# Mutating a nanobody against a bacterial helix-turn-helix regulator

The target is a bacterial helix-turn-helix transcriptional regulator, possibly a single domain of the full protein. Every structure and binding effect described here is a computed prediction, not a measurement.

Target sequence: MSLSKQQSTQLKTFGAAVRRLRNAQNLTQERLAERVQLNPRTVQKIEAGDVNILLTTVFRIQKALGCRWEDLLG

Starting nanobody (VHH): QVQLVETGGGLVQAGGSLRLSCAASGNIRSIDPMGWFRQAPGKQRELVAAITEGGTASYADSVKGRFTISRDNTKGSVYLQMNSLKPEDTAVYYCAADVREYGGEPELYWGRGTQVTVSS

Residues are numbered sequentially along each chain, not by an antibody scheme.

The binder covers a largely hydrophobic surface. Its Pro33 (CDR1), Ala50 (CDR2) and framework residues Phe37 and Leu47 together contact the target's Leu55, Phe59, Trp69 and Leu73. Binder Gln44 and Glu46 lie against target Glu70, which brings two negative charges close. From CDR3, Asp98, Pro106 and Leu108 meet target Leu54, and Asp98 hydrogen-bonds to the backbone of target Leu55 and Thr56.

Each mutant is built on and compared with the current lead, which changes only when a mutant improves on it.

## Mutant 1

With p.Leu108Phe in CDR3, the nanobody is predicted to bind more tightly. Leucine reaches the target's Leu54 and Leu55; phenylalanine keeps both and adds Ile53 and Val58. The broader ring probably covers this aliphatic patch more fully. This mutant becomes the current lead.

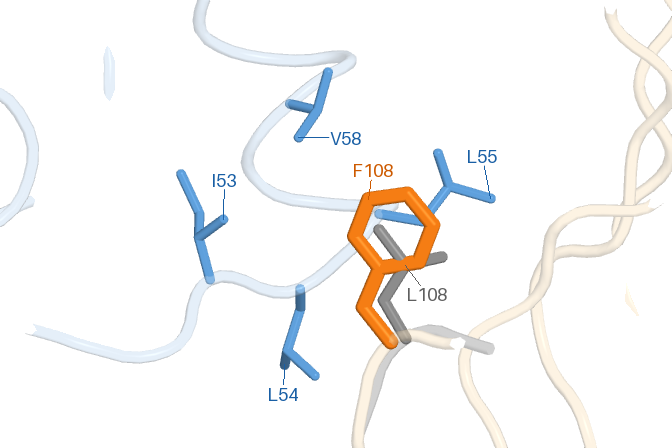
Close-up of p.Leu108Phe, with the old side chain in gray, the new one in orange, and target Ile53, Leu54, Leu55 and Val58 in blue. The close-ups each come from a single predicted structure, whose polar contacts are dashed; the discussion ignores those that don't recur across predictions.

## Mutant 2

The pair p.Pro33Ser/p.Asp98His is computed to be strongly unfavorable, and no reliable binding mode emerges. In the lead, Pro33 rests on target Leu55, Thr56 and Phe59, while Asp98 supplies the backbone hydrogen bonds. Serine offers less nonpolar surface and histidine lacks the carboxylate, so either could be responsible.

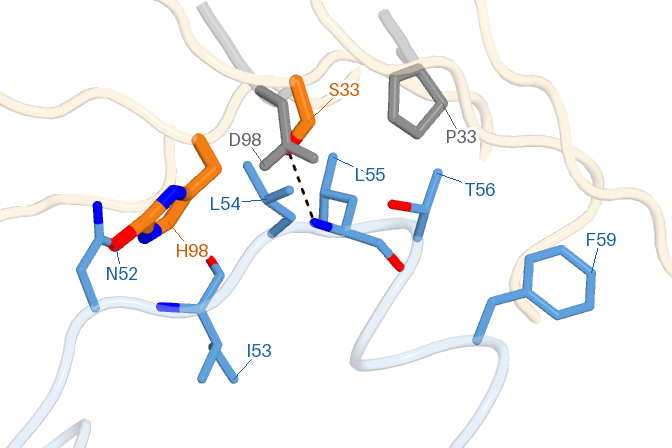
p.Pro33Ser/p.Asp98His beside target Asn52 through Thr56 and Phe59.

## Mutant 3

On its own, p.Pro33Leu is predicted to destabilize the complex greatly. The binder can no longer be placed with confidence, although leucine is as suited as proline to nonpolar neighbors like target Leu55 and Phe59. Proline's compact shape, or its restraint on the CDR1 backbone, may be what counts.

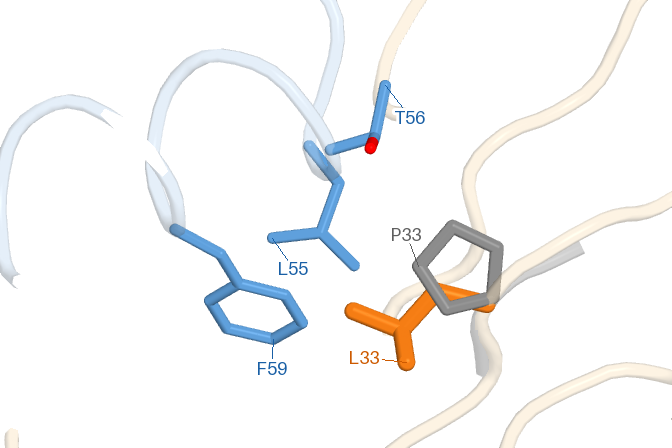
p.Pro33Leu laid onto the earlier design's pose, with target Leu55, Thr56 and Phe59.

## Mutant 4

The mutant p.Pro33Met/p.Asp98Met is far inferior by the score, and its position on the target is uncertain. Flexible methionines replace both the ring against target Phe59 and the carboxylate beside the backbone of Leu55 and Thr56. They seem unlikely to reproduce either interaction, but their effects cannot be separated.

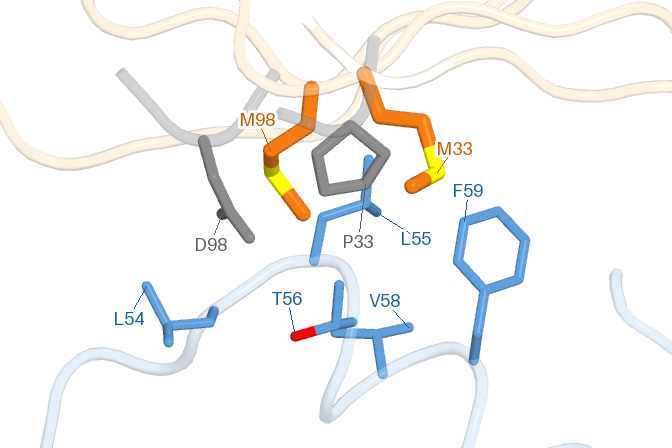
p.Pro33Met/p.Asp98Met near target Leu54, Leu55, Thr56, Val58 and Phe59.

## Mutant 5

Combining p.Glu107Met/p.Phe108Tyr in CDR3 gives much weaker predicted binding, with no dependable pose. In the lead, Glu107 touches the target's Met1 and Phe108 lies on Ile53, Leu54, Leu55 and Val58. The pair removes a charge and adds a hydroxyl at a hydrophobic patch; this mutant alone cannot say which matters.

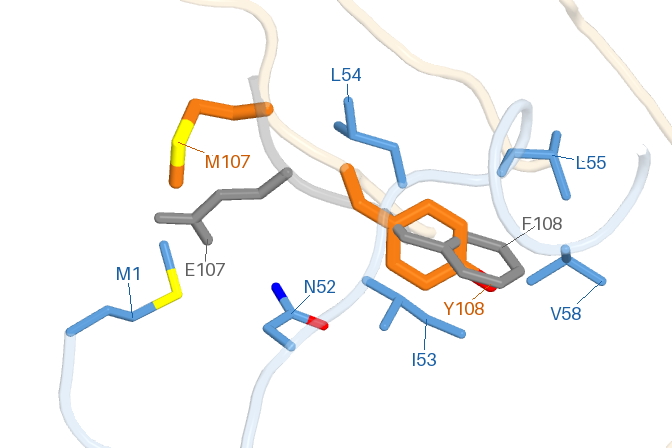
p.Glu107Met/p.Phe108Tyr with target Met1, Asn52 through Leu55, and Val58.

## Mutant 6

In CDR2, p.Ser58Lys is computed to be favorable. Serine has no consistent contact, whereas lysine reaches the target's Phe59, which binder Phe37 now also contacts. Lysine's long aliphatic stem can lie against an aromatic ring while its charge stays solvated, a plausible source of the gain. Lys58 joins Phe108 in the current lead.

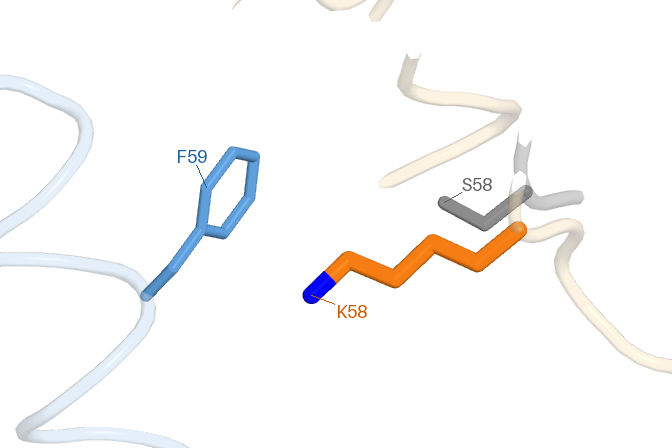
p.Ser58Lys next to target Phe59.

## Mutant 7

The CDR3 mutant p.Pro106Val is predicted to bind much more weakly. Valine touches target Leu54 just as proline does, but contacts disappear elsewhere: binder Phe37 and Lys58 leave target Phe59, and binder Glu46 leaves Glu70. Proline may hold the loop in a shape that seats the rest of the binder.

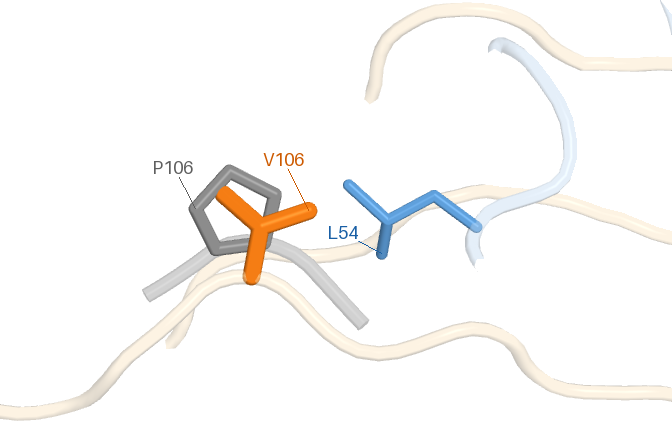
p.Pro106Val next to target Leu54.

## Mutant 8

Made in the lead that now carries Lys58, p.Pro33Leu is inferior by the score. The binder adopts a different pose, in which Leu33 meets target Trp69 instead of Leu55, Thr56 and Phe59. This again suggests that leucine fits proline's site poorly.

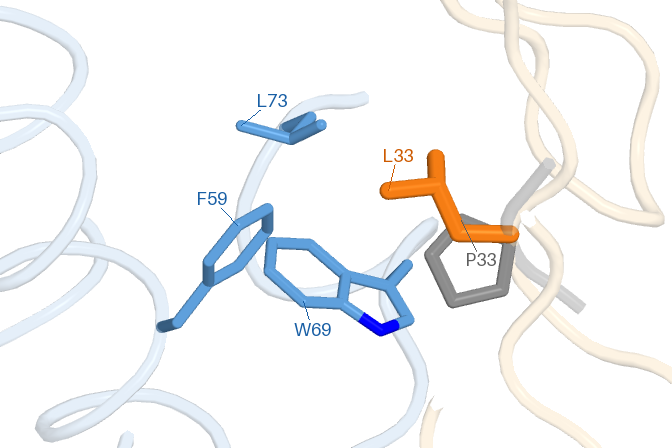
p.Pro33Leu with the old binder laid onto the new pose, showing target Phe59, Trp69 and Leu73.

## Mutant 9

Together, p.Met34Ala/p.Thr56Arg are predicted to stabilize the complex. Neither binder position, 34 in CDR1 or 56 in CDR2, touches the target consistently before or after. Contacts therefore do not explain the gain, and neither mutation can be credited alone. Both enter the current lead.

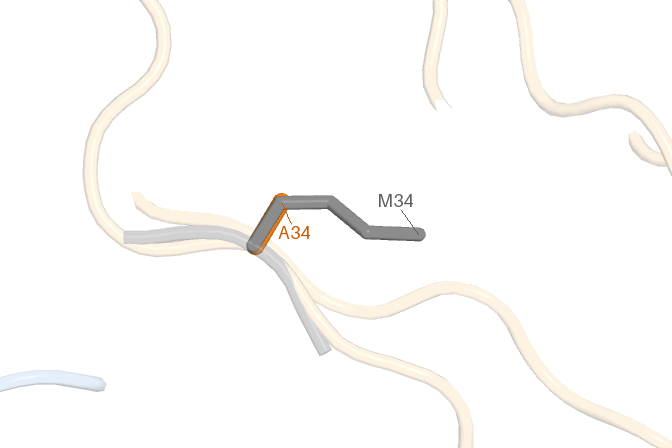
Close-up of p.Met34Ala, with no target residue near enough to be drawn.

## Mutant 10

The single mutation p.Asp98Gly is computed to be highly unfavorable and leaves the pose unresolved. Asp98 lies against target Leu54 and Leu55 and hydrogen-bonds to the backbone of Leu55 and Thr56, where a helix begins. A carboxylate suits the exposed amide groups at a helix start, so this is probably an anchor. Glycine removes it and may also loosen CDR3.

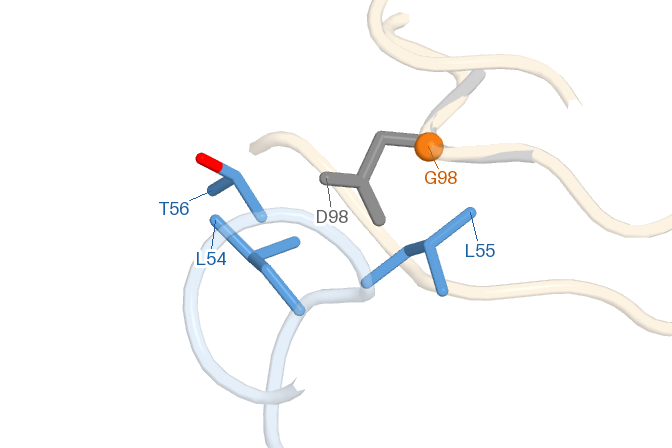
p.Asp98Gly laid onto the earlier design's pose, with target Leu54, Leu55 and Thr56.

## Mutant 11

With p.Pro106Thr/p.Phe108Ser, predicted binding is weaker. Threonine, like proline, only grazes target Leu54. Ser108 keeps Leu54 and hydrogen-bonds to target Asn52 and the backbone of Ile53, but gives up Leu55 and Val58. The new polar contacts apparently do not repay the lost hydrophobic cover, though removing the proline may also contribute.

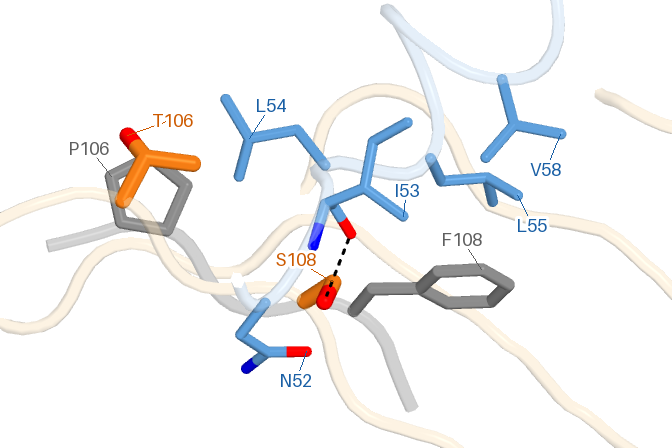
p.Pro106Thr/p.Phe108Ser with target Asn52 through Leu55 and Val58.

## Mutant 12

The mutation p.Pro33Phe is predicted to destabilize the complex. Phenylalanine retains proline's partners, target Leu55, Thr56 and Phe59, and binder Ala96 gains a contact with Leu55. The contacts do not account for the loss. A large side chain can evidently reach this site, so proline's advantage may lie in its rigidity.

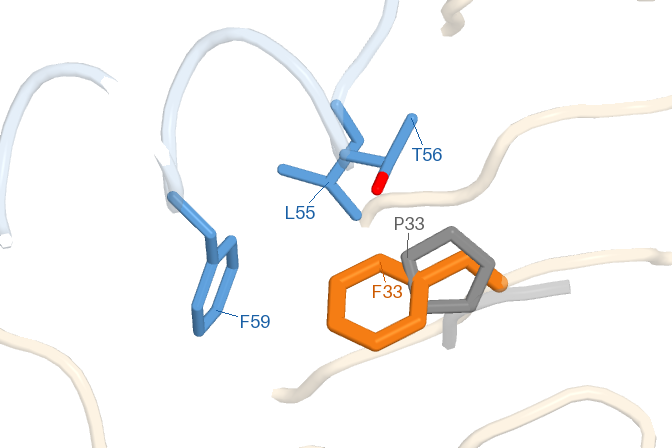
p.Pro33Phe against target Leu55, Thr56 and Phe59.

## Mutant 13

By itself, p.Phe108Tyr is far inferior by the score. Tyrosine still contacts target Ile53, Leu54 and Leu55 but loses Val58. Its hydroxyl lengthens the ring and is costly to bury, which may disturb a close nonpolar fit. This mutation could be enough to explain mutant 5.

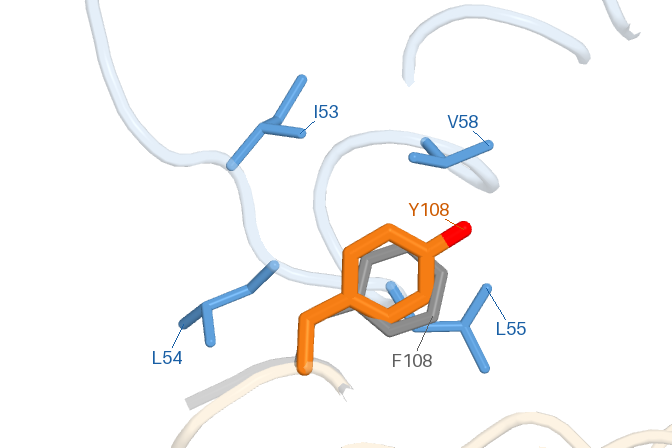
p.Phe108Tyr against target Ile53, Leu54, Leu55 and Val58.

## Mutant 14

The mutation p.Glu107Met is computed to be roughly neutral and is not kept. Glutamate brushes target Met1 and Leu54, and methionine brushes Asn52 and Leu54, as expected of a peripheral position. Binder Phe108 loses target Val58 here too, so that loss alone is unlikely to explain tyrosine's penalty.

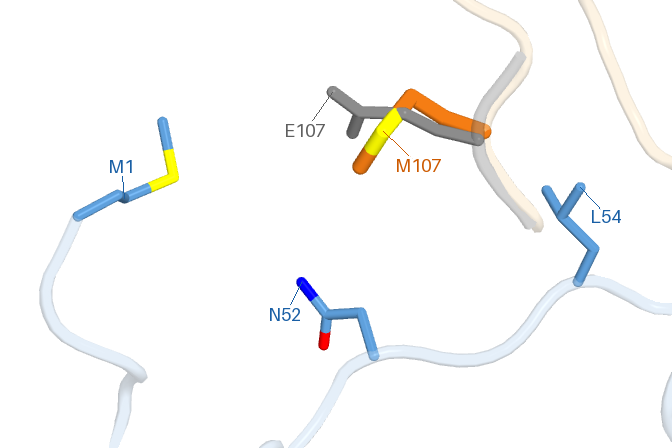
p.Glu107Met near target Met1, Asn52 and Leu54.

## Mutant 15

The double mutant p.Ala50Tyr/p.Asp98Asn is predicted to bind far more weakly, with no trustworthy pose. Ala50 sits against target Phe59, where tyrosine might not fit. Asparagine keeps aspartate's shape but lacks its charge, which could weaken the hydrogen bonds to the target backbone. Either change could be the cause.

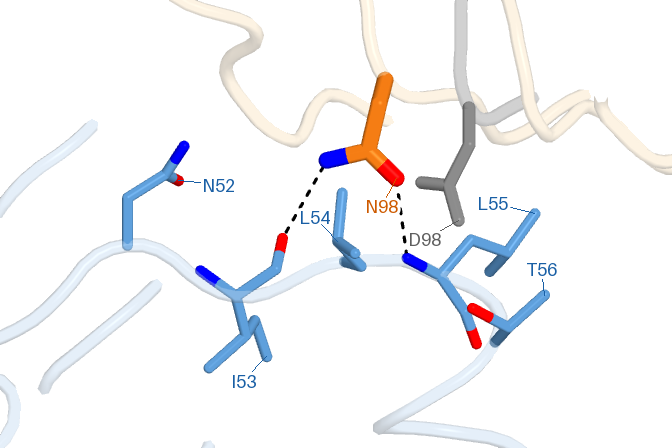
p.Asp98Asn beside target Asn52 through Thr56.

## Mutant 16

The combination p.Pro33Ala/p.Pro106Val is computed to be unfavorable. Ala33 only skims target Leu55, Thr56 and Phe59, while Val106 sits more firmly on Leu54 than proline does. Binder Ala96 gains Leu55, but binder Phe37 and Leu47 both lose Phe59. As in mutant 7, valine at 106 coincides with thinner packing around that ring, although alanine may share the blame.

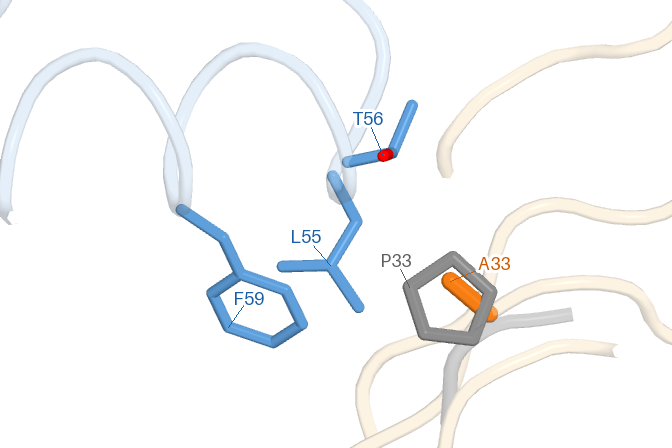
p.Pro33Ala near target Leu55, Thr56 and Phe59.

## Mutant 17

The mutation p.Phe108Trp is predicted to destabilize the complex severely, and no convincing arrangement is found. The indole may be too large for the space phenylalanine fills among target Ile53, Leu54, Leu55 and Val58. Together with tyrosine, it suggests that phenylalanine is near this site's size limit.

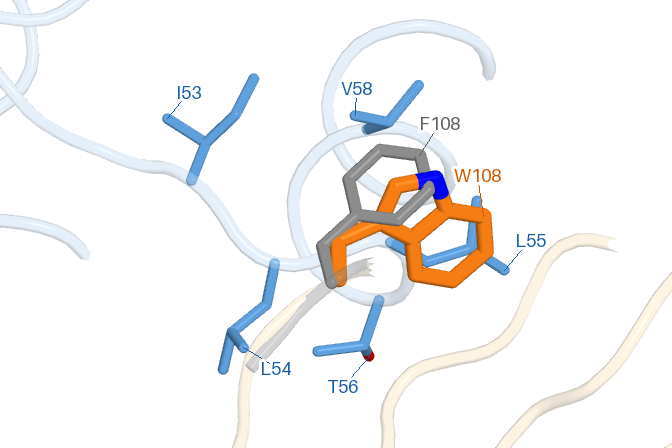
p.Phe108Trp laid onto the earlier design's pose, with target Ile53 through Thr56 and Val58.

## Mutant 18

The pair p.Ala50Val/p.Ala97Asp is much inferior by the score, and the binder cannot be reliably positioned. In the lead, Ala50 contacts target Phe59 and Ala97 lightly touches Leu55. Valine may crowd the first site, and aspartate puts a charge beside both a hydrophobic residue and the binder's own Asp98. Neither mutation is tested alone.

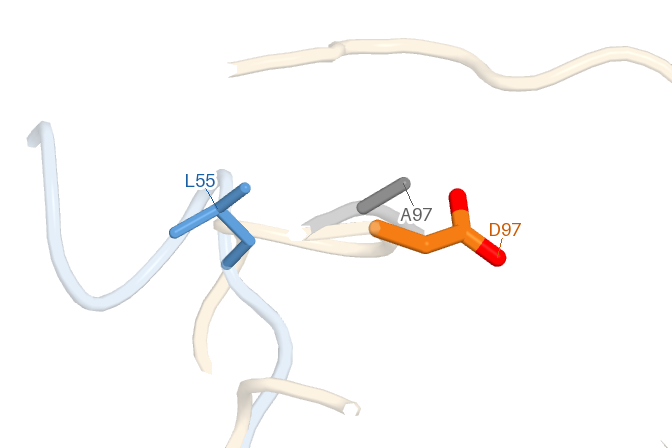
p.Ala50Val/p.Ala97Asp is represented by p.Ala97Asp, laid onto the earlier design's pose near target Leu55.

## The resulting design

The best design is mutant 9, which carries p.Met34Ala/p.Thr56Arg/p.Ser58Lys/p.Leu108Phe. It is predicted to bind much more tightly than the starting nanobody, and its interface is modelled with confidence.

Final sequence: QVQLVETGGGLVQAGGSLRLSCAASGNIRSIDPAGWFRQAPGKQRELVAAITEGGRAKYADSVKGRFTISRDNTKGSVYLQMNSLKPEDTAVYYCAADVREYGGEPEFYWGRGTQVTVSS

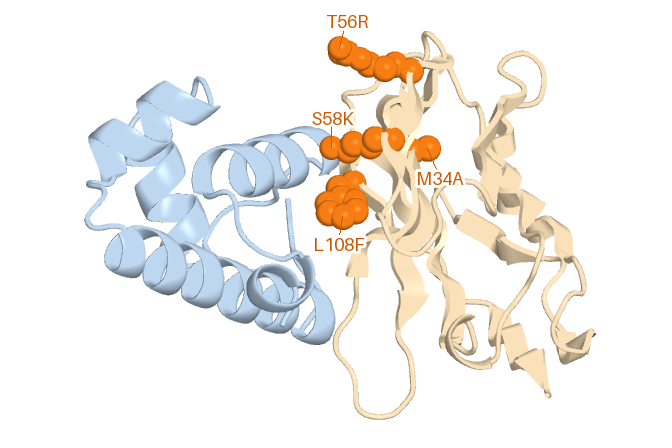
The whole final complex, with the target in pale blue, the binder in pale orange, and side chains that differ from the start as orange spheres.

## What this target wants

The predictions favor close hydrophobic packing around the target's Leu55 and Phe59, with a polar anchor at the start of their helix. Three binder positions stand out: a compact, rigid proline at 33, an aspartate at 98 bonded to the backbone of target Leu55 and Thr56, and a phenylalanine at 108 covering target Ile53, Leu54, Leu55 and Val58.

Binder Phe37 and Leu47 extend the nonpolar face toward target Trp69, while Gln44, Arg45 and Glu46 line the edge near target Glu70, Leu73 and Gly74; none of these is tested by mutation. Binder Lys58 is favored, although its contact with Phe59 is not a steady feature of the final model. Ala34 and Arg56 are favored as a pair, for reasons the contacts leave open.

The predictions argue against replacing Pro33, Asp98 or Pro106, and against tyrosine or tryptophan at 108. Small residues look safer at 50 and 97, though that evidence comes only from double mutants. Position 107 tolerates methionine but gains nothing from it.